Engineer: Our target is an OVCA2-like esterase from flowering plants, possibly just one domain of it.

Its sequence is: DFFIFFSFLDTCQDFTEYTNFEECLEYIEDYMLNHGPFDGFLGFSQGAFLSAAFPGMQKEGVALRKVPKIKFVIIISGGKFGGFKFGKPTLAANAFSSPIHCPSLHLIGETDFLKAEGIALLESFVEPVVIHHPRGHTVPRLG

Our starting minibinder, 65 residues long, is: MEFYVRFPDYTIVFDDDDGTLRIYDPDGNPLAPVVFDDDDDDDDFEVAVFDDDDDDYRPLLVFLF

Backbone model:
Amino acid sequence: DFFIFFSFLDTCQDFTEYTNFEECLEYIEDYMLNHGPFDGFLGFSQGAFLSAAFPGMQKEGVALRKVPKIKFVIIISGGKFGGFKFGKPTLAANAFSSPIHCPSLHLIGETDFLKAEGIALLESFVEPVVIHHPRGHTVPRLG
Amino acid sequence: MEFYVRFPDYTIVFDDDDGTLRIYDPDGNPLAPVVFDDDDDDDDFEVAVFDDDDDDYRPLLVFLF
Repeated sequence: DFFIFFSFLDTCQDFTEYTNFEECLEYIEDYMLNHGPFDGFLGFSQGAFLSAAFPGMQKEGVALRKVPKIKFVIIISGGKFGGFKFGKPTLAANAFSSPIHCPSLHLIGETDFLKAEGIALLESFVEPVVIHHPRGHTVPRLG
Repeated sequence: MEFYVRFPDYTIVFDDDDGTLRIYDPDGNPLAPVVFDDDDDDDDFEVAVFDDDDDDYRPLLVFLF
């Protein structure tokens, strides 16, 4: 469903550039105000990058200012904006500058091209819960 | 078979029988479940989230790109 699974980031071939980032954040906040409250997020791939950045951006007051504090994030195949070869939207510039105390669950695929970025992301979270799975860049079925 | 993950205040349950991820708040109330569909047709997976239903679930926001 487009409304629930919208794509907001126009990543170039190497994830160096993001367009419409501020507009996407405003859309998400408006959605949360109209359909909330939302306790947390689950994100995959680019959605995981966004979900991982939200707690820091909210704490800084640059995004999600009008909604309740995020209670958890579930990060599937994630990474940090601005890490390694990835671009850093201006509004996310400080999302990972301080340890993130938001509870987090990270699913990392052993054959995922983002594996290293997902592992690096863990360093920004306090006491992250990590599940490694044998598949690649996908939303895995666990259990 | 179910696989359990406990956050400090939230519980996450992975149910292998129907491919469902369920999240419970600290009081035991369920959030909207997430369904992962891993069938053998041309799709690698499908994810669906309940929102705007007449059920008792609080919504969960899901980003898949």

Where does it sit?

Analyst: On a largely hydrophobic site. The binder's early strands cover target Phe72, Leu105 and Ile131, while its sixth strand pairs with the backbone of target Leu42 and Phe44. All structures and binding outcomes here are computed predictions, not laboratory measurements. Each design is compared with its parent, the best binder so far.

Engineer: Do D17E and P59A reduce the binder's affinity for the target?

Analyst: Yes, they reduce predicted affinity. In the parent's loops, Pro59 rests on target Phe38 and Asp17 grazes target Arg141. The variant cannot be placed reliably, and neither change can be blamed alone.

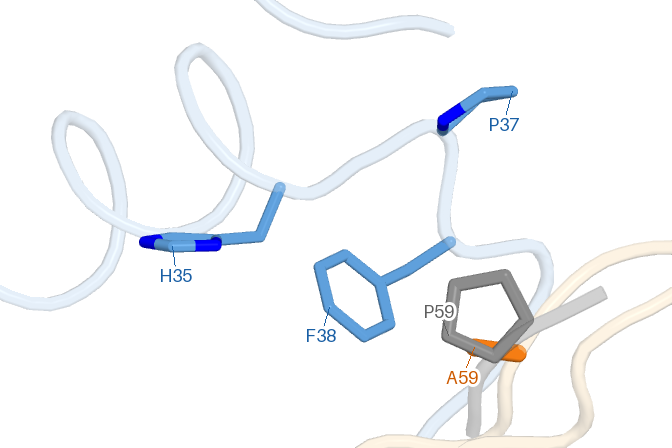
P59A near target His35, Pro37 and Phe38, with the old side chain gray, the new one orange and target residues blue. Dashes in these pictures mark polar contacts in a single prediction; the text follows the consensus of the predictions, so the two can differ.

Engineer: Will Y10F let the binder engage the target more strongly?

Analyst: No, less strongly, the prediction says. Binder Tyr10, on strand two, lies against target Lys71 and Phe72 and hydrogen-bonds to Asp39. Phenylalanine lacks the hydroxyl, so losing that bond may matter, though no dependable pose confirms it.

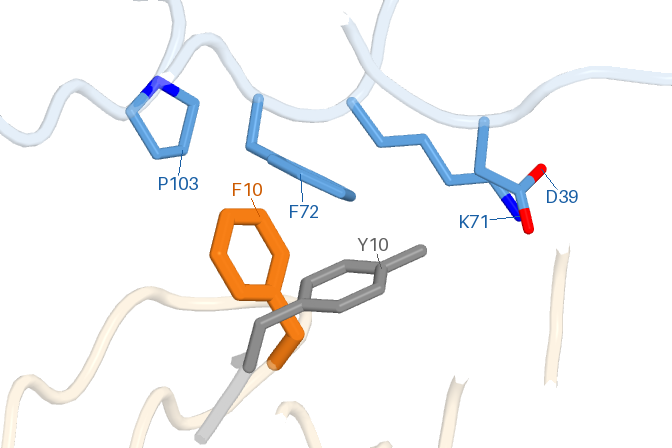
Y10F beside target Asp39, Lys71 and Phe72.

Engineer: Do Y10Q, F14Y, L60T and V62F cost us anything in binding?

Analyst: Yes, predicted binding is lost. All four alter strand residues that touch the target, including binder Leu60 on target Phe41 and Phe72, and binder Val62 on target Leu42. Added polarity or bulk may spoil that packing, but the new arrangement is uncertain.

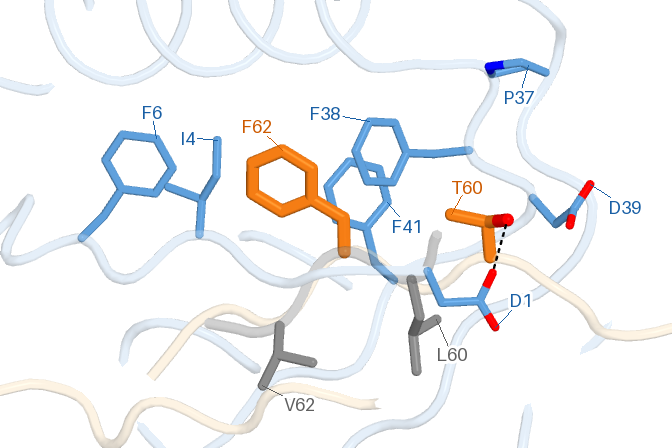
V62F and L60T near target Ile4, Phe38 and Phe41.

Engineer: Do F3Y and D17E strengthen the binder's hold?

Analyst: Yes, they strengthen modelled binding, and both carry forward. On strand one, binder Phe3 lay against target Ile131, whereas the tyrosine only brushes target Leu142. Binder Glu17 grazes target Arg141 as the aspartate did. These contacts don't explain the gain.

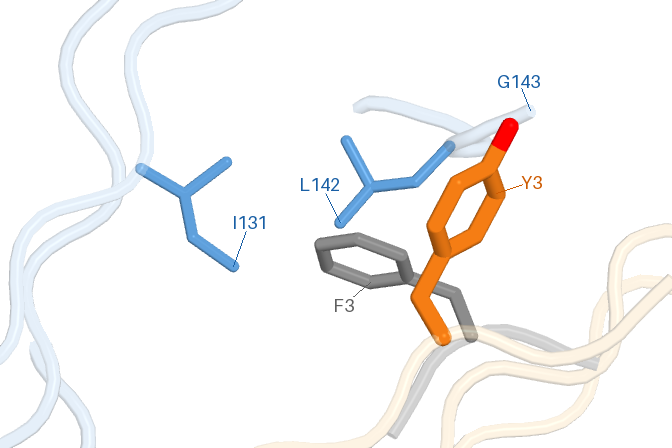
F3Y with target Ile131, Leu142 and Gly143.

Engineer: My colleague thinks the variant with Y3M, L61Y and F63T binds more poorly than the parent. Is that true?

Analyst: Yes, the prediction agrees. On strand six, binder Leu61 nestles among target Tyr31, Met32, Phe38 and Phe41, and binder Phe63 reaches target Ile28 and Phe54. A larger tyrosine and a small polar threonine may suit these greasy surroundings badly, although the variant has no clear placement.

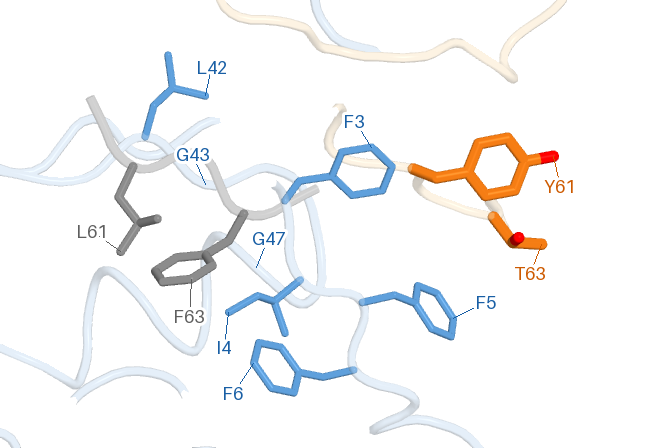
F63T and L61Y, laid onto the parent's pose, near target Phe6, Leu42 and Gly47.

Engineer: If a variant with E17L, F36M and F45K were built, would it beat the parent?

Analyst: Probably not; they're predicted to be even, so the parent stays. The binder sits differently: its residue 36 leaves target Val139 for Tyr27 and Tyr31, and its residue 45 gives up target Phe44 and Val139. Binder Leu17 gains a backbone hydrogen bond to target Arg135. Gains and losses may cancel.

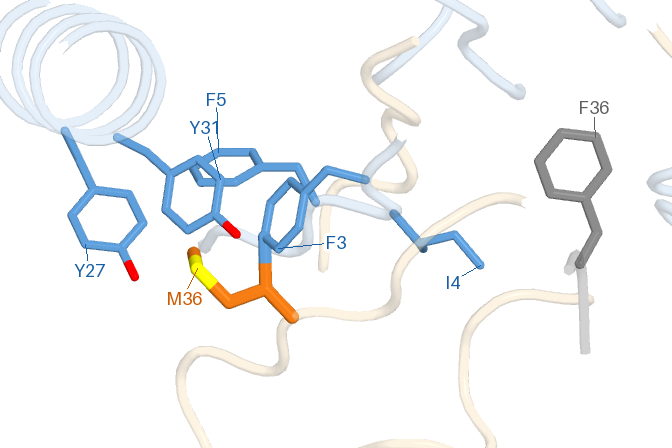
F36M near target Tyr27 and Tyr31, with the parent laid onto the new pose.

Engineer: Do Y10L, F14W, D42N and L60N reduce affinity?

Analyst: No, computed affinity stays about level, and we keep the parent. In a shifted pose, binder residue 10 loses its hydrogen bond to target Asp39, and binder residue 42 its salt bridge to target Arg135. Perhaps in compensation, binder Asn60 hydrogen-bonds with target Pro37, Asp39 and Gly40, while the broad tryptophan spans target Leu107, Ile131, His133 and Pro140.

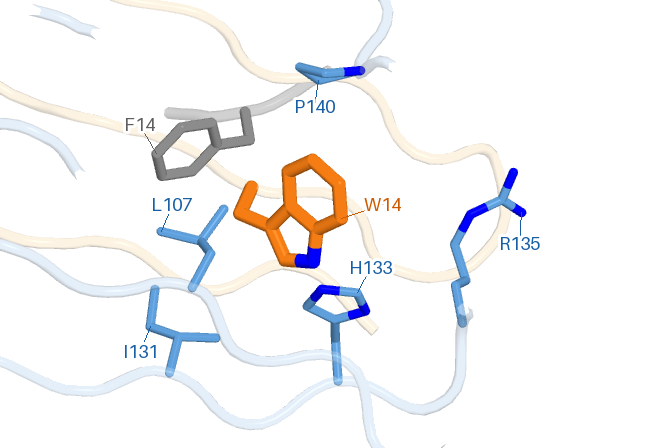
F14W among target Leu107, Ile131, His133 and Pro140, with the parent laid onto the new pose.

Engineer: Will I12T and V62F make the binder engage more strongly?

Analyst: No, far less strongly in the prediction. Binder Ile12, on strand two, contacts target Ile74 and Leu105, and binder Val62 meets target Leu42. Threonine may be too polar or phenylalanine too large, but no trustworthy structure emerges to tell.

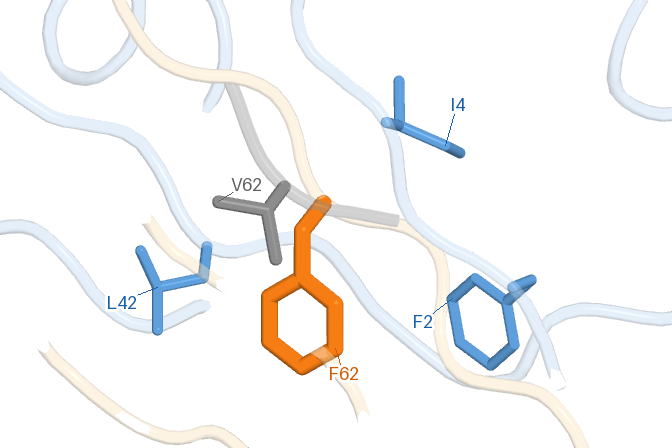
V62F near target Phe2, Ile4 and Leu42.

Engineer: Does R58K cost us any binding?

Analyst: No, it gains predicted binding and is kept. Binder Arg58, in the loop before strand six, formed a salt bridge with target Asp39, which lysine hardly reaches. Meanwhile binder Leu60 picks up target Phe41, so the smaller side chain may let the strand settle better.

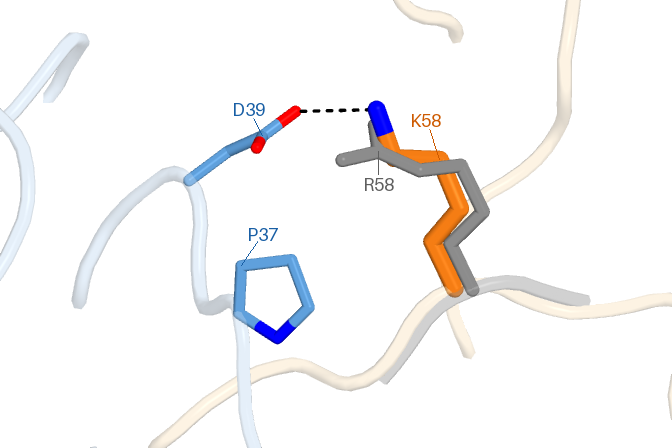
R58K beside target Pro37 and Asp39.

Engineer: Does L60I strengthen the hold on the target?

Analyst: Yes, modelled binding strengthens, and the change carries forward. Isoleucine keeps target Phe41 and Phe72 but drops Gly40 and Leu42, and binder Phe14 loses target Ile131. The contacts don't account for the gain; the preference of beta-branched residues for strands might contribute.

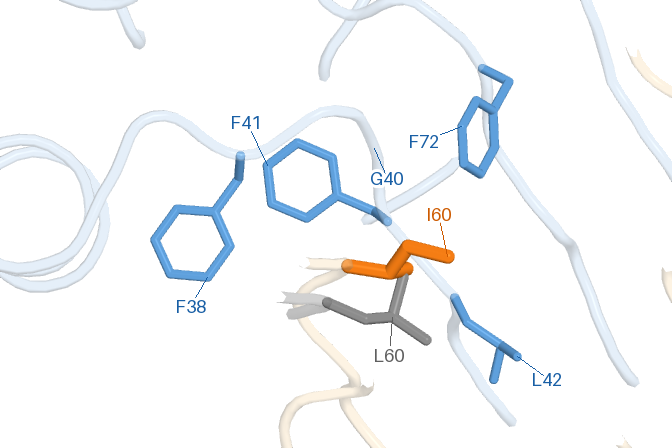
L60I with target Phe41, Leu42 and Phe72.

Engineer: My colleague expects P59A alone to bind more poorly than the parent. What's your opinion?

Analyst: No, predicted binding is comparable, and the parent stays. Alanine preserves proline's contact with target Phe38 and its backbone hydrogen bond with target Asp39, though binder Lys58 loses touch with that phenylalanine. The proline ring seems dispensable here.

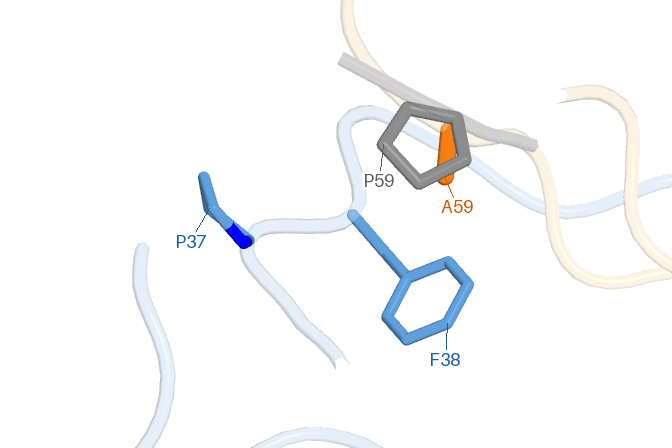
P59A next to target Pro37 and Phe38.

Engineer: Assuming we built F7Y, I23L, L61F and L64D together, would that beat the parent?

Analyst: Probably not; it's expected to fall far short. Binder Leu64 lies against target Val139, Pro140 and Leu142, an unlikely home for a charge. Binder Phe7 and Leu61 also occupy mostly hydrophobic spots, by target Phe72 and Phe41 respectively. With the new pose unresolved, the cause remains open.

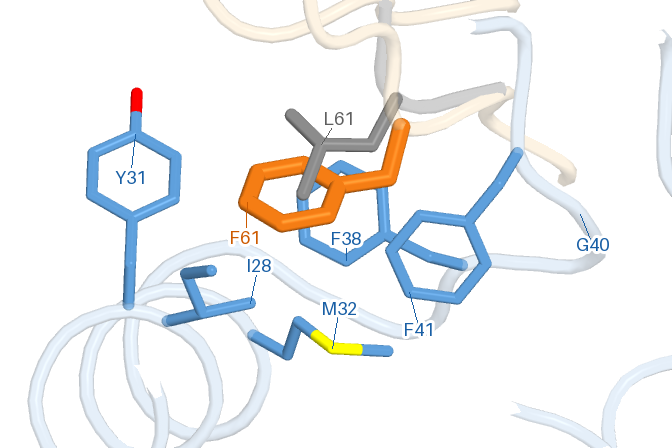
L61F among target Tyr31, Met32, Phe38 and Phe41.

Engineer: Do D38P, D42P, F45T and P59A reduce affinity?

Analyst: No, they raise predicted affinity, and all four loop changes are kept. Binder residues 38, 42 and 45 had no lasting contacts, and of these only Pro38 gains one, with target Phe3. Binder Ala59 leaves target Phe38 but adds a backbone hydrogen bond with Gly40. The new prolines may stiffen their loop, though no change is isolated.

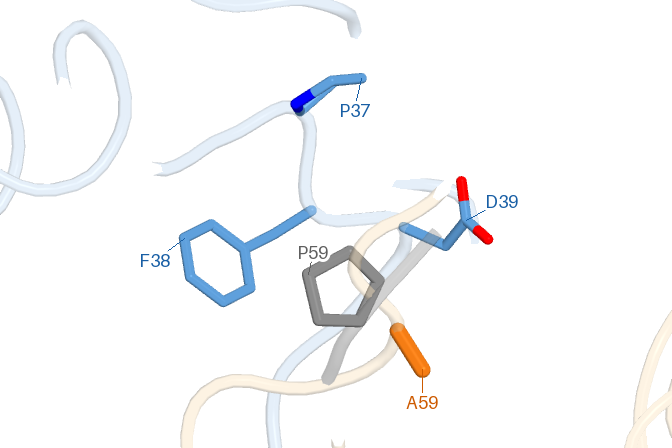
P59A alongside target Pro37, Phe38 and Asp39.

Engineer: Will V35E, D51Y and Y57T let it engage more strongly?

Analyst: Yes, more strongly as computed, making this the parent. Binder Tyr51, on strand five, now skims target Tyr31, while the other two positions remain marginal. Elsewhere, binder Ala59 and Phe63 gain target Phe38 and Phe5 respectively, but other contacts vanish, leaving no clear explanation.

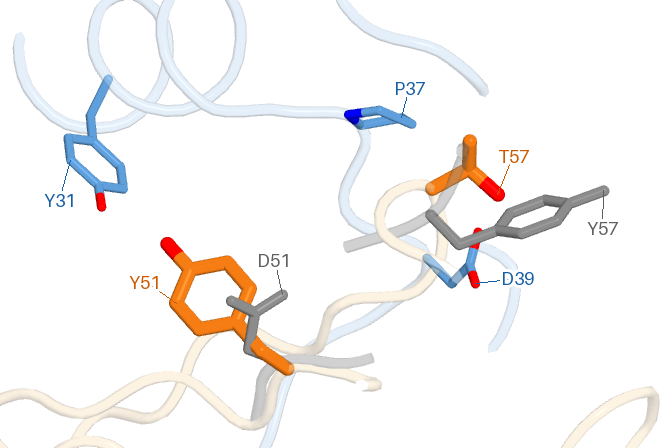
Y57T and D51Y near target Tyr31, Pro37 and Asp39.

Engineer: Do Y3E, F7Y, P33D and F36W cost us anything?

Analyst: Yes, a great deal of predicted binding. Binder Tyr3 rested on target Ile131, and binder Pro33 on target Leu142 and Gly143, where acids may fit poorly. The other changes enlarge rings that met target Phe72 and Phe2. The variant finds no convincing position, so these are only suspects.

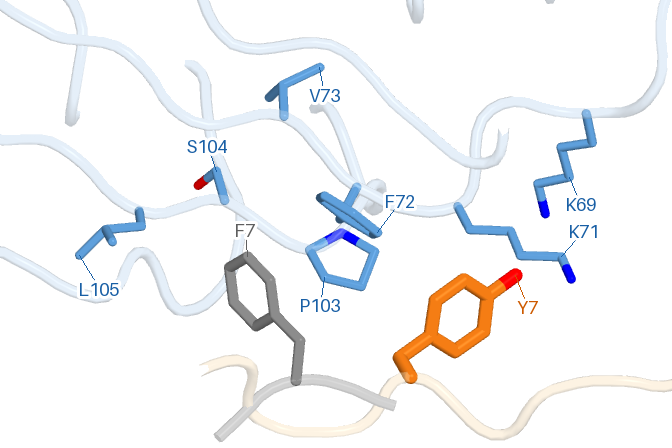
F7Y, laid onto the parent's pose, near target Phe72, Pro103 and Leu105.

Engineer: Do V47A, L64W and F65L strengthen the binder's grip?

Analyst: No, modelled binding gets far weaker. At the binder's tail, Trp64 keeps target Pro140 and adds Leu42, Phe44, Val139 and Leu142. Binder Leu65 retains target Leu9, Gln46 and Gly47, and binder Ala47 still meets target Phe2. The contacts don't explain the loss: touching more need not mean fitting better.

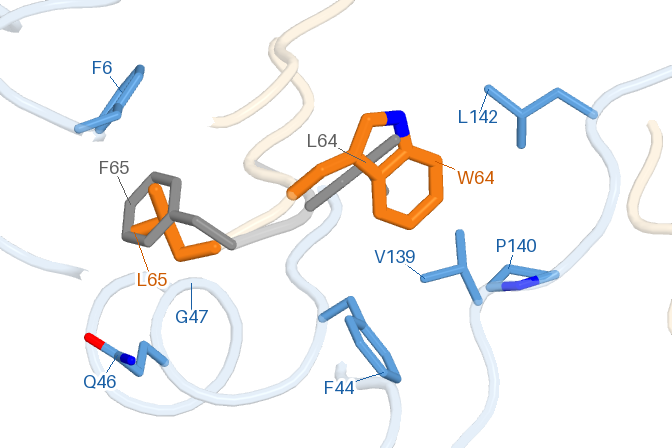
F65L and L64W with target Phe44, Gln46, Val139 and Pro140.

Engineer: Is it true, as my colleague thinks, that D18A, P33R and F63L together bind more poorly?

Analyst: No, they're predicted to bind more strongly, and all carry forward. Binder Leu63 loses the ring's contacts with target Phe5 and Leu50 but keeps Ile28, Phe41, Gly47 and the backbone pairing. Binder residue 33 lets go of target Leu142 and Gly143, and binder Ala18 stays peripheral. The pose shifts, bringing binder Pro8, Tyr10 and Phe14 against target Pro103, Lys71 and Ile131 respectively, which may supply the gain.

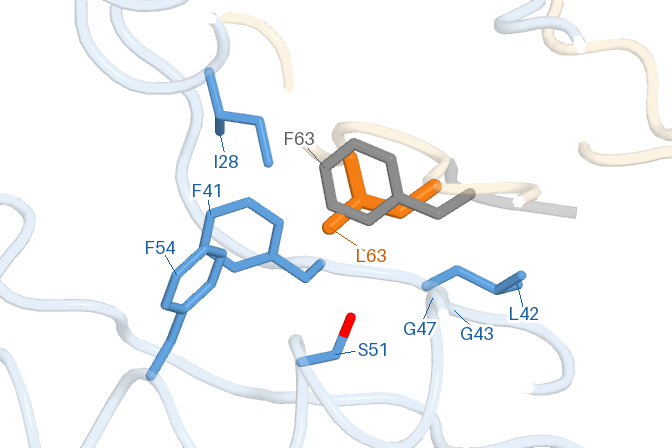
F63L among target Ile28, Phe41 and Gly47.

Engineer: If the F50H variant were built, would it beat the parent?

Analyst: Probably not; the prediction has them even, so it isn't kept. On strand five, binder Phe50 only brushes target Phe2, and histidine makes no persistent contact. Little seems at stake there.

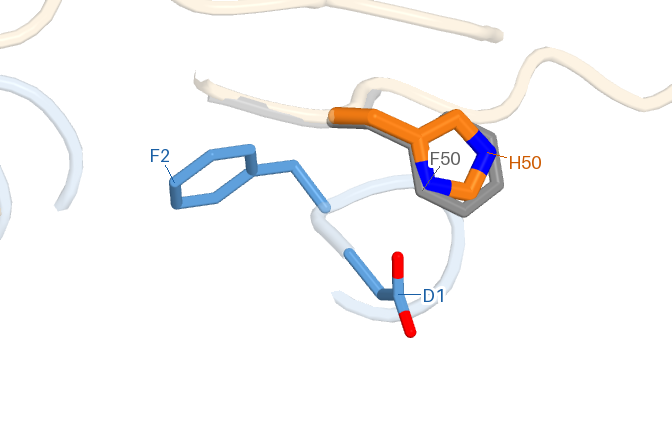
F50H near target Asp1 and Phe2.

Engineer: Do D43A, T45V and K58P reduce affinity for the target?

Analyst: Yes, predicted affinity drops sharply. In the parent, binder Lys58 hydrogen-bonds to the backbone of target His35, Pro37 and Asp39 and leans on Phe38. Proline lacks both the backbone NH and lysine's amine, so it could break that network. But binder Thr45, against target Phe44 and Val139, changes too, and the new pose is unreliable.

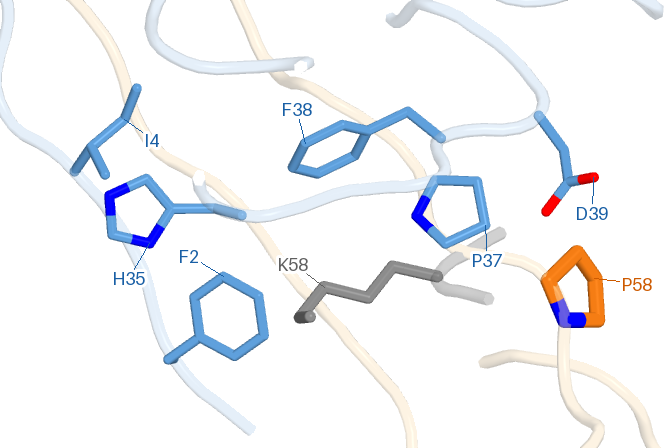
K58P beside target His35, Pro37, Phe38 and Asp39.

Engineer: Which design comes out best overall?

Analyst: The one that added D18A, P33R and F63L. It also inherits F3Y, D17E, V35E, D38P, D42P, F45T, D51Y, Y57T, R58K, P59A and L60I. It is predicted to bind far better than the start, with a confidently modelled interface.

Its sequence is: MEYYVRFPDYTIVFDDEAGTLRIYDPDGNPLARVEFDPDDDPDDTEVAVFYDDDDDTKAILVLLF

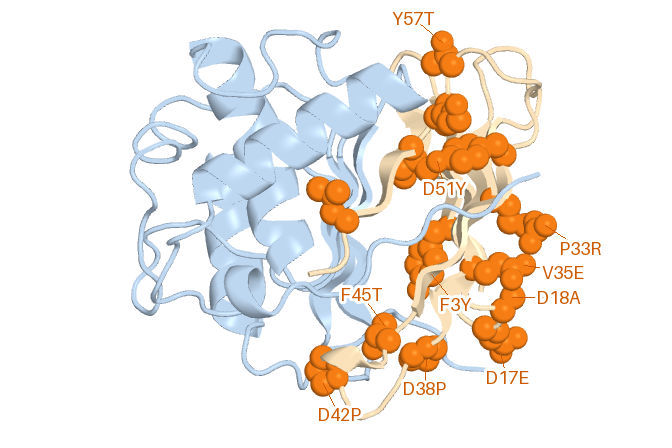
The final complex, with the target pale blue, the binder pale orange and side chains that differ from the start as orange spheres.

Engineer: So what does this target want from a binder?

Analyst: The predictions favor a hydrophobic strand paired with the backbone of target Gly40, Leu42 and Phe44. Binder Ile60, Leu61, Val62 and Leu63 supply it, with Leu64 and Phe65 extending the packing. Isoleucine over leucine at binder position 60, and lysine over arginine at 58, are the gains shown by single changes.

They also favor a hydrophobic face on the other strands: binder Phe7 on target Phe72 and Leu105, binder Ile12 on target Ile74, and binder Phe14 and Phe36 around target Leu107 and Pro140. At binder position 10, tyrosine beats phenylalanine, plausibly through its bond to target Asp39, although leucine is tolerated alongside other changes in a shifted pose. In the loops, binder Pro38, Pro42 and Thr45 settle around target Phe44 and Val139.

The predictions argue against proline at binder position 58, threonine at 12 or 63, tyrosine at 7, aromatic rings at 61 or 62, and aspartate or tryptophan at 64. Each of those appears only alongside other changes, so treat them as cautions rather than proven causes.